# Design review: a nanobody against a Hymenobacter DUF4138 domain-containing protein

The target was a DUF4138 domain-containing protein from Hymenobacter.

Target sequence, possibly a single domain: MIQKLGIILLLIGLTSANGVAQSPRKVTRLRIVKTEFLGYREYVITDSTIRVEIHDVATTDSLLVREITSVERNQLLAPLDQVYLSGLKNSYQGKSTDTDMPGYTFMVVKGSFAKQINLYEYRLRCLYDVSVRLDALLPEAFRLNYATYTAK

Starting nanobody (numbered sequentially, not by an antibody scheme): QVQLVESGGGLVQAGGSLRLSCAASGNILRILDAGWYRQTPGSQRELVATIFDTLRSSAGNTNYVDSVKGRFTISGDNAKNTVYLQMSSLKPEDTAVYYCNLLGVIRGRPGAYNYWGQGTQVTVSS

Predicted complex (target, then binder):
Amino acid sequence: MIQKLGIILLLIGLTSANGVAQSPRKVTRLRIVKTEFLGYREYVITDSTIRVEIHDVATTDSLLVREITSVERNQLLAPLDQVYLSGLKNSYQGKSTDTDMPGYTFMVVKGSFAKQINLYEYRLRCLYDVSVRLDALLPEAFRLNYATYTAK
Amino acid sequence: QVQLVESGGGLVQAGGSLRLSCAASGNILRILDAGWYRQTPGSQRELVATIFDTLRSSAGNTNYVDSVKGRFTISGDNAKNTVYLQMSSLKPEDTAVYYCNLLGVIRGRPGAYNYWGQGTQVTVSS
Repeated sequence: MIQKLGIILLLIGLTSANGVAQSPRKVTRLRIVKTEFLGYREYVITDSTIRVEIHDVATTDSLLVREITSVERNQLLAPLDQVYLSGLKNSYQGKSTDTDMPGYTFMVVKGSFAKQINLYEYRLRCLYDVSVRLDALLPEAFRLNYATYTAK
Repeated sequence: QVQLVESGGGLVQAGGSLRLSCAASGNILRILDAGWYRQTPGSQRELVATIFDTLRSSAGNTNYVDSVKGRFTISGDNAKNTVYLQMSSLKPEDTAVYYCNLLGVIRGRPGAYNYWGQGTQVTVSS
């Protein structure tokens, strides 16, 4: 069994057995999937880029790759650096029972520790702060708009 | 609902090859990631291979347990919602039930979830 990033860490449960893990301070990987009834959006923050893919059954897929500096990347991810990820729930759901609102899945890695969080109609502060900083680096059509949706 | 169907297992002589397939059906919108696991009786299920971001298979997004590196290759076909494990230079110690796991999103359900197949037997004779 070898430590692997992303899915392997989530699938094999490398978190501390007592739930109080000493997470590395800096986020090493962030992936966000926004799920909608007719499609999804995927956001991947690497060392040097933000990649956004928009997939909708009714339209042609869209791709944006934005280069980012290390300063921009560090400022973008800073709200998560101070968070003990093991203390967060795996899912958060607000009071809405409608299934036509977007869902959000944040996949966050700090070194060998990985956390996947599903959110529906719920604003989790540290993730909201990251999302605002992310959207400031993106043109409007590619923005995540996490937990800032107005009622339809 | 999503269902995973593994296929391609069977009996093969040492040094031989098999290709396992894992086809996803139902209301799936996107397979995000995938993995193959194996299990022998009396043991825990062992990770064999993973692929991160199945739409963009590349050298940097696959991982293998050391015992299969250079012999096994994981890949995906997004048009068929299918993930493969190409197994070459098979050894008797590769004998196991092989399971696929897919992390995916489905139409009408927010979030990403893991789905497991039922397993396919691979038996390698010496």

Every structure and every effect on binding described here was a computational prediction, not a measurement.

## L55R

Predicted affinity went up for the L55R variant. In the starting design, Leu55 in the binder's CDR2 only grazed target Tyr40. Arg55 formed salt bridges with target Glu42 and Glu53, and pairing with these acids probably outweighed the cost of lying near the target's positively charged Arg51.

The nanobody also shifted. Binder Asp53 no longer sat close to the like charge of target Glu42, and binder Leu103 came to rest against target Met107. Packing was lost between binder Tyr37 and target Leu11, and between binder Arg107 and target Phe37. This variant became the incumbent.

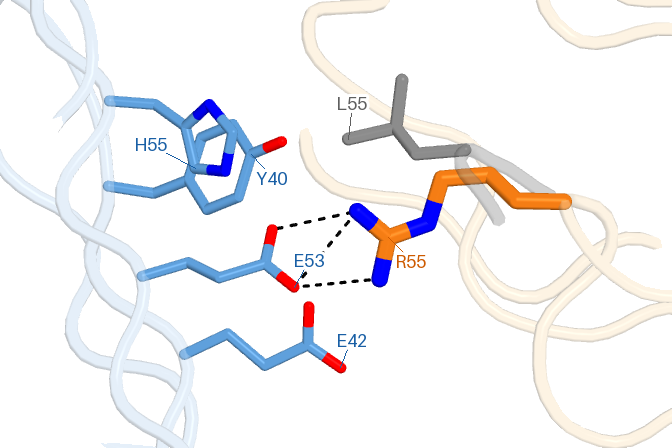
L55R beside target Tyr40, Glu42, Glu53 and His55, with the old side chain in gray, the new one in orange and target residues in blue. Here and below, any dashes link polar atoms that lie close in one sampled model; the discussion ignores those that don't recur across predictions.

## R30N

R30N made predicted binding much weaker. Arg30, in CDR1, had lain against target Tyr40 and formed a salt bridge with target Glu42. Asparagine is shorter and neutral, so it probably could replace neither the reach nor the charge. The variant could not be placed reliably on the target, and the incumbent kept Arg30.

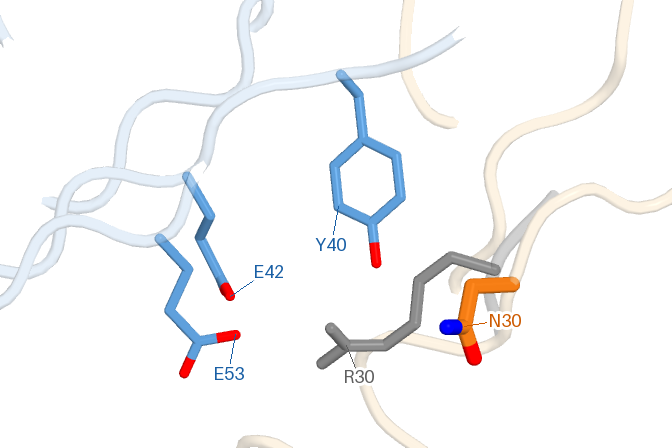
R30N with target Tyr40, Glu42 and Glu53.

## R55K

The computed effect of R55K on binding was unfavorable. Lys55 kept the CDR2 salt bridge to target Glu53 and escaped the nearby charge of target Arg51, but lost the bridge to target Glu42. In the altered pose, binder Asp53 again approached that glutamate, while binder Leu103 gained contact with target Gln116.

Positive charge alone therefore seemed insufficient, perhaps because arginine's broad guanidinium group spans neighboring carboxylates more readily than lysine's amine. Arg55 stayed.

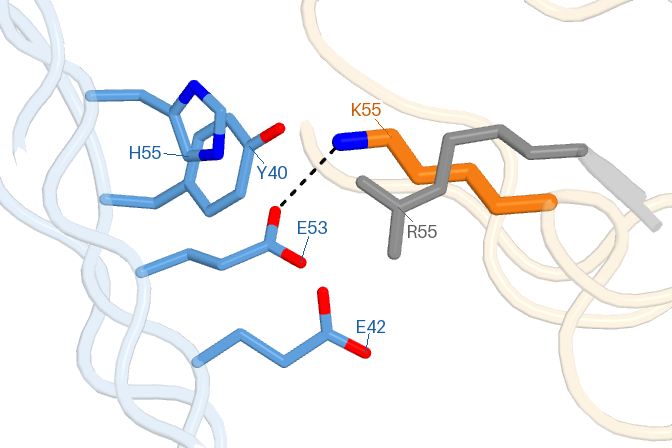
R55K with target Tyr40, Glu42, Glu53 and His55.

## N101Y+P110M

Grafting N101Y+P110M onto the incumbent greatly loosened its modelled grip on the target. Both positions lay in CDR3, where Asn101 had contacted target Ile12 and Pro110 had rested against target Tyr120. The variant had no dependable binding geometry. Tyrosine may have been too bulky, or methionine may have removed a loop constraint supplied by proline, but the mutations were not tested apart. Neither was kept.

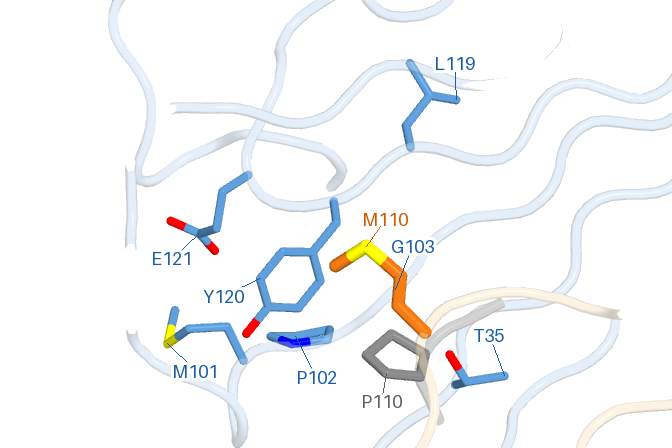
P110M, with the variant overlaid on the earlier design's pose, near target Thr35, Met101, Gly103 and Tyr120.

## L103D

Variant L103D showed a large loss in predicted affinity. Leu103 in CDR3 had made hydrophobic contact with target Met107, and with aspartate there the modelling found no convincing complex. A likely reason was the cost of stripping water from a carboxylate to set it against a nonpolar side chain. The incumbent retained leucine.

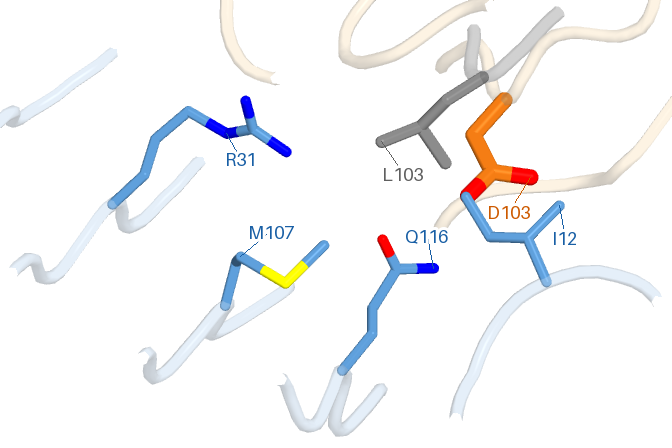
L103D with target Ile12, Arg31, Met107 and Gln116.

## N114E

Predicted affinity fell sharply for the N114E variant. Asn114 in CDR3 had packed against target Ile12, whereas Glu114 only brushed target Ile7. As the nanobody moved, binder Gly111 lost its backbone hydrogen bond to target Thr35, and binder Ala112 lost its packing against target Thr105. A negative charge seemed poorly suited to the target's hydrophobic N-terminal stretch, and the disturbance appeared to spread along the loop. The mutation was dropped.

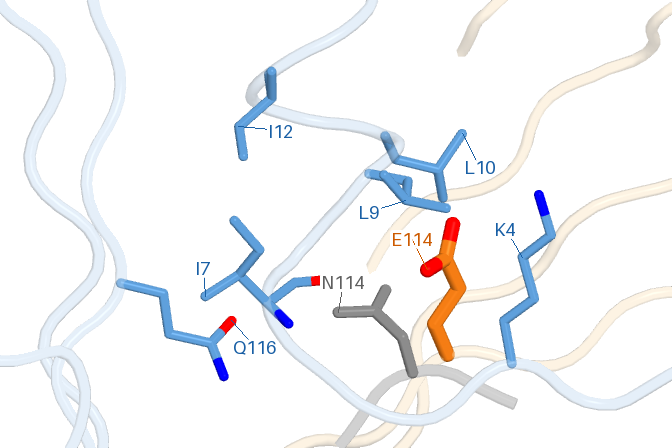
N114E with target Lys4, Ile7, Leu9, Leu10, Ile12 and Gln116.

## L32S

L32S made modelled binding far weaker. Leu32 in CDR1 had lain against target Arg31 and Val33, and the serine variant yielded no trustworthy pose. A small polar side chain probably left that surface poorly covered, although leucine may also have supported the shape of its own loop. Leu32 stayed in the incumbent.

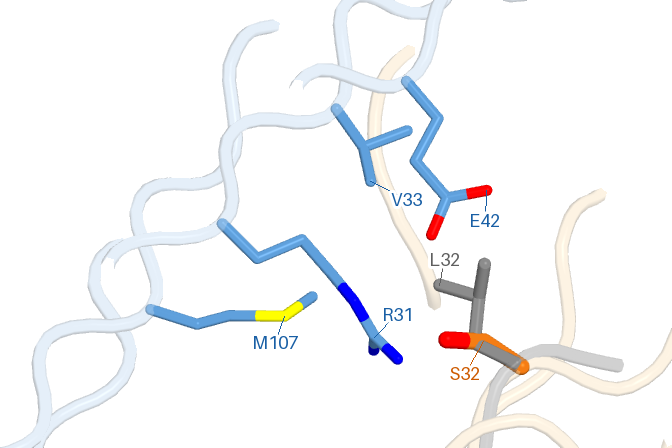
L32S, with the variant overlaid on the earlier design's pose, near target Arg31, Val33, Glu42 and Met107.

## A112V

The predicted effect of A112V was favorable. Ala112 in CDR3 had made backbone hydrogen bonds to target Thr105, Gln116 and Asn118, and had packed against Thr105. Valine preserved all of this and extended the packing to target Val33 and Met107.

Its extra methyl groups apparently filled a nonpolar space on the target's strands without displacing the backbone. The pose adjusted, and binder Leu32 gave up its contact with target Val33. A112V joined L55R in the incumbent.

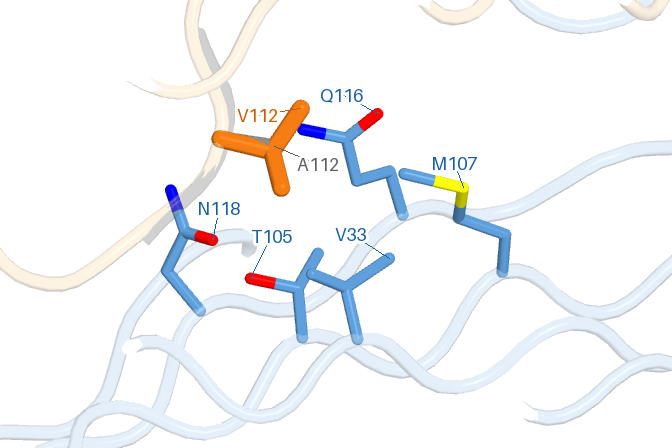
A112V with target Val33, Thr105, Met107, Gln116 and Asn118.

## F52E+N114Y

Adding F52E+N114Y loosened the incumbent's predicted hold on the target. In CDR2, Phe52 had lain against target Arg29 and Arg31, and Glu52 exchanged that packing for a salt bridge to Arg29. In CDR3, Asn114 had contacted target Leu11. Tyr114 kept that contact, reached target Ile12 and formed a hydrogen bond to the backbone of target Ile8.

The accompanying shift gave binder Arg30 a hydrogen bond to target Tyr40. It also separated binder Leu29, Arg55 and Val112 from target Tyr40, Glu42 and Met107, respectively. These losses may have outweighed the new contacts, though neither mutation could be blamed individually. Both were discarded.

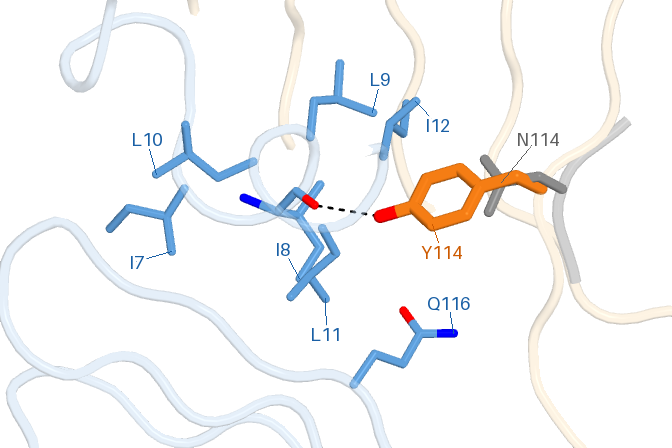
N114Y with target residues Ile7 through Ile12 and Gln116.

## V112I

Variant V112I suffered a large loss in computed affinity. Val112 had fitted against target Val33, Thr105 and Met107 while its backbone bonded to the target's strands, but isoleucine left the complex without a reliable arrangement. Since valine had outperformed alanine, the series suggested a tight size limit, beyond which an extra carbon could push the CDR3 backbone away from its partners. Valine was retained.

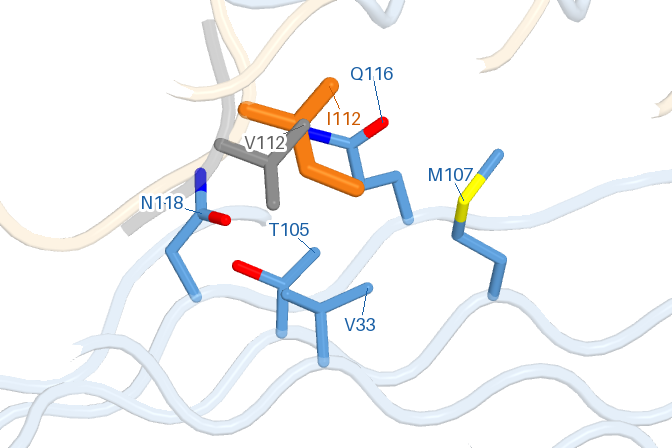
V112I with target Val33, Thr105, Met107, Gln116 and Asn118.

## V105I+R109K

Predicted affinity rose for the V105I+R109K variant. Within CDR3, Val105 had packed only against target Thr35, while the longer Ile105 also reached target Val33 and Tyr40. Arg109 had made glancing contact with target Thr35, and Lys109 had no consistent partner. The pose moved, and binder Arg30 gained a hydrogen bond to target Tyr40.

Broader nonpolar packing was a plausible explanation, but no variant separated the isoleucine's contribution from the lysine's. Both mutations entered the incumbent.

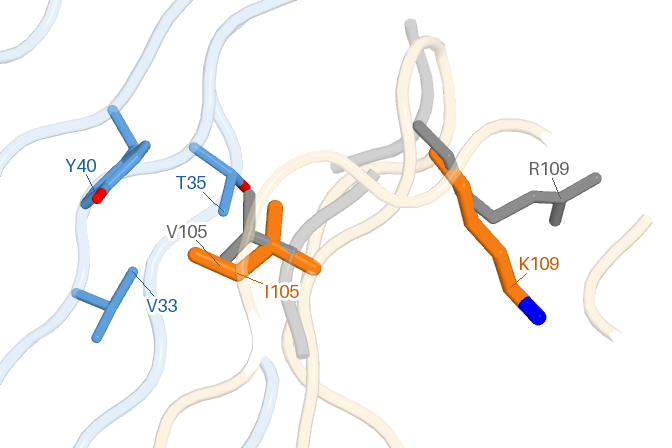
V105I+R109K with target Val33, Thr35 and Tyr40.

## N101F+G111E

N101F+G111E weakened predicted binding severely. In CDR3, Asn101 had contacted target Leu10, whereas Phe101 found no lasting contact. Gly111 had made a backbone hydrogen bond to target Thr35, and Glu111 instead packed against and hydrogen-bonded to target Asn118.

In the shifted complex, binder Pro110 took over the bond to target Thr35, binder Leu32 met target Arg31, and binder Arg56 approached the like charge of target Arg51. Binder Val112 lost its backbone bond to target Asn118, binder Ile105 left target Thr35, and binder Arg30 lost its hydrogen bond to target Tyr40. Glutamate may have competed with the loop's own backbone for Asn118, but the phenylalanine could also have contributed. The pair was rejected.

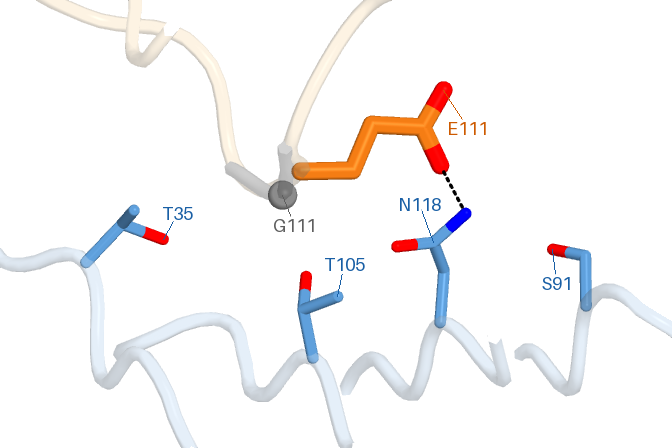
G111E with target Thr35, Ser91, Thr105 and Asn118.

## R30K+I105Y

The computed effect of R30K+I105Y was strongly unfavorable. Arg30 in CDR1 had engaged target Tyr40 and Glu42, and Ile105 in CDR3 had covered target Val33, Thr35 and Tyr40. Both mutations thus altered partners of the same tyrosine, and no credible pose emerged. Lysine lacks arginine's flat hydrogen-bonding group, and an aromatic ring at 105 may have crowded the site, so either could have been responsible. The incumbent stood.

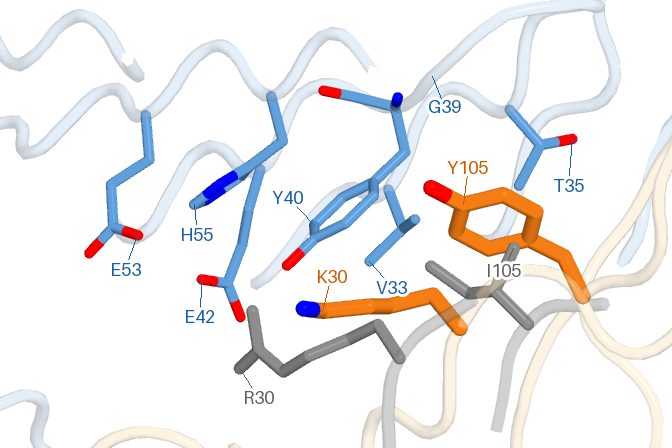
R30K+I105Y with target Val33, Thr35, Tyr40, Glu42 and neighboring residues.

## R107L

Introducing R107L left the incumbent's modelled grip about the same. Arginine and leucine at this CDR3 position both only skimmed target Phe37, so the more hydrophobic side chain apparently had little to gain. Binder framework residue Tyr37 picked up a contact with target Leu11, without evident benefit. The mutation was not carried forward.

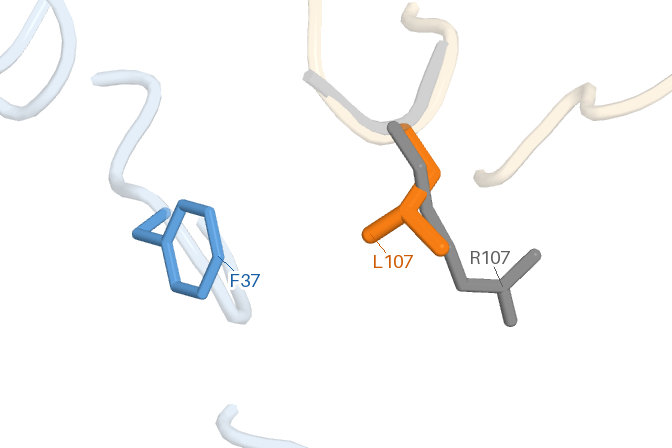
R107L with target Phe37.

## R55L

Variant R55L, which restored the original CDR2 residue, lost predicted affinity. The salt bridges to target Glu42 and Glu53 disappeared, leaving leucine in marginal contact with Glu53. Binder Asp33 gained packing against target Leu10, but like charges drew together: binder Asp53 with target Glu42, and binder Arg56 with target Arg51. The reversion suggested that Arg55 still mattered after the CDR3 changes, and the incumbent kept it.

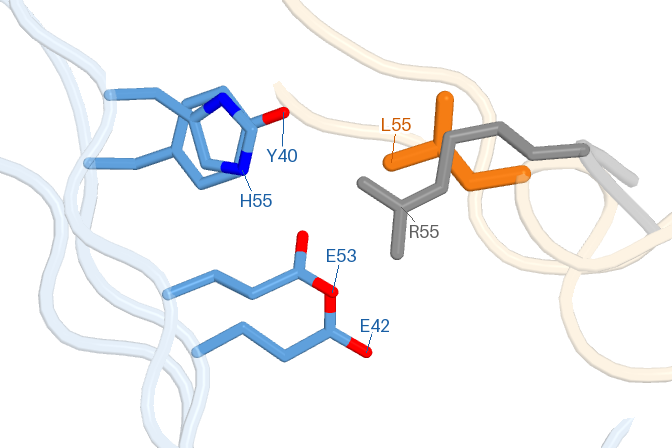
R55L with target Tyr40, Glu42, Glu53 and His55.

## L55R+V105I+R109K+A112V

The best design carried L55R+V105I+R109K+A112V. It was predicted to bind far better than the starting nanobody, and its interface was modelled with confidence.

Final sequence: QVQLVESGGGLVQAGGSLRLSCAASGNILRILDAGWYRQTPGSQRELVATIFDTRRSSAGNTNYVDSVKGRFTISGDNAKNTVYLQMSSLKPEDTAVYYCNLLGIIRGKPGVYNYWGQGTQVTVSS

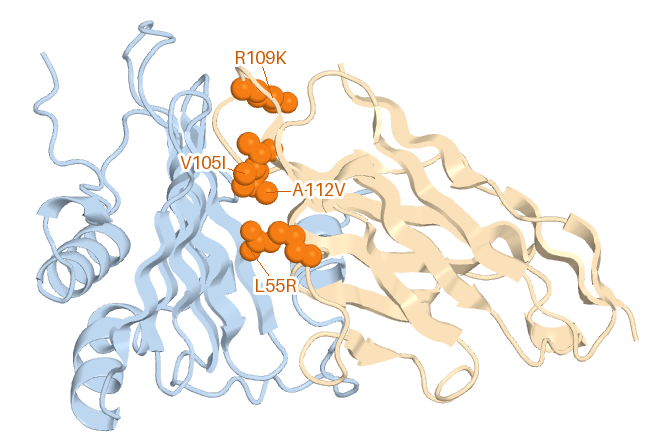
The whole final complex, with the target in pale blue, the binder in pale orange and the side chains changed from the start as orange spheres.

## What the predictions favored

The predictions favored arginine at binder positions 30 and 55. Arg30 engaged target Tyr40 and Glu42, while Arg55 bridged target Glu42 and Glu53. Asparagine at 30 fared much worse, and neither lysine nor leucine matched arginine at 55.

They also favored a CDR3 whose backbone met the target's strands, with Gly111 bonded to target Thr35 and Val112 to target Thr105, Gln116 and Asn118. The nearby nonpolar surface appeared to need closely sized aliphatic side chains. Valine suited position 112, against target Val33 and Met107, better than alanine or isoleucine. Isoleucine at 105, which spanned target Val33, Thr35 and Tyr40, was favored together with binder Lys109.

Leucine was preferred over serine at binder position 32 and over aspartate at 103. The final interface also paired binder Leu29 with target Gly39 and Tyr40, binder Asp33 with target Arg31, binder Phe52 with target Arg29 and Arg31, binder Asn101 with target Leu10, and binder Pro110 with target Tyr120, although none of these was tested alone. Binder position 107 accepted arginine or leucine.

The predictions argued against acids at binder positions 103 and 114, which faced hydrophobic target residues, and against extra bulk at 112. Aromatics at 101, 105 and 114 appeared only in unfavorable double variants, which was weaker grounds for avoiding them. New contacts did not pay off when they came with the loss of an Arg55 salt bridge or a CDR3 backbone hydrogen bond.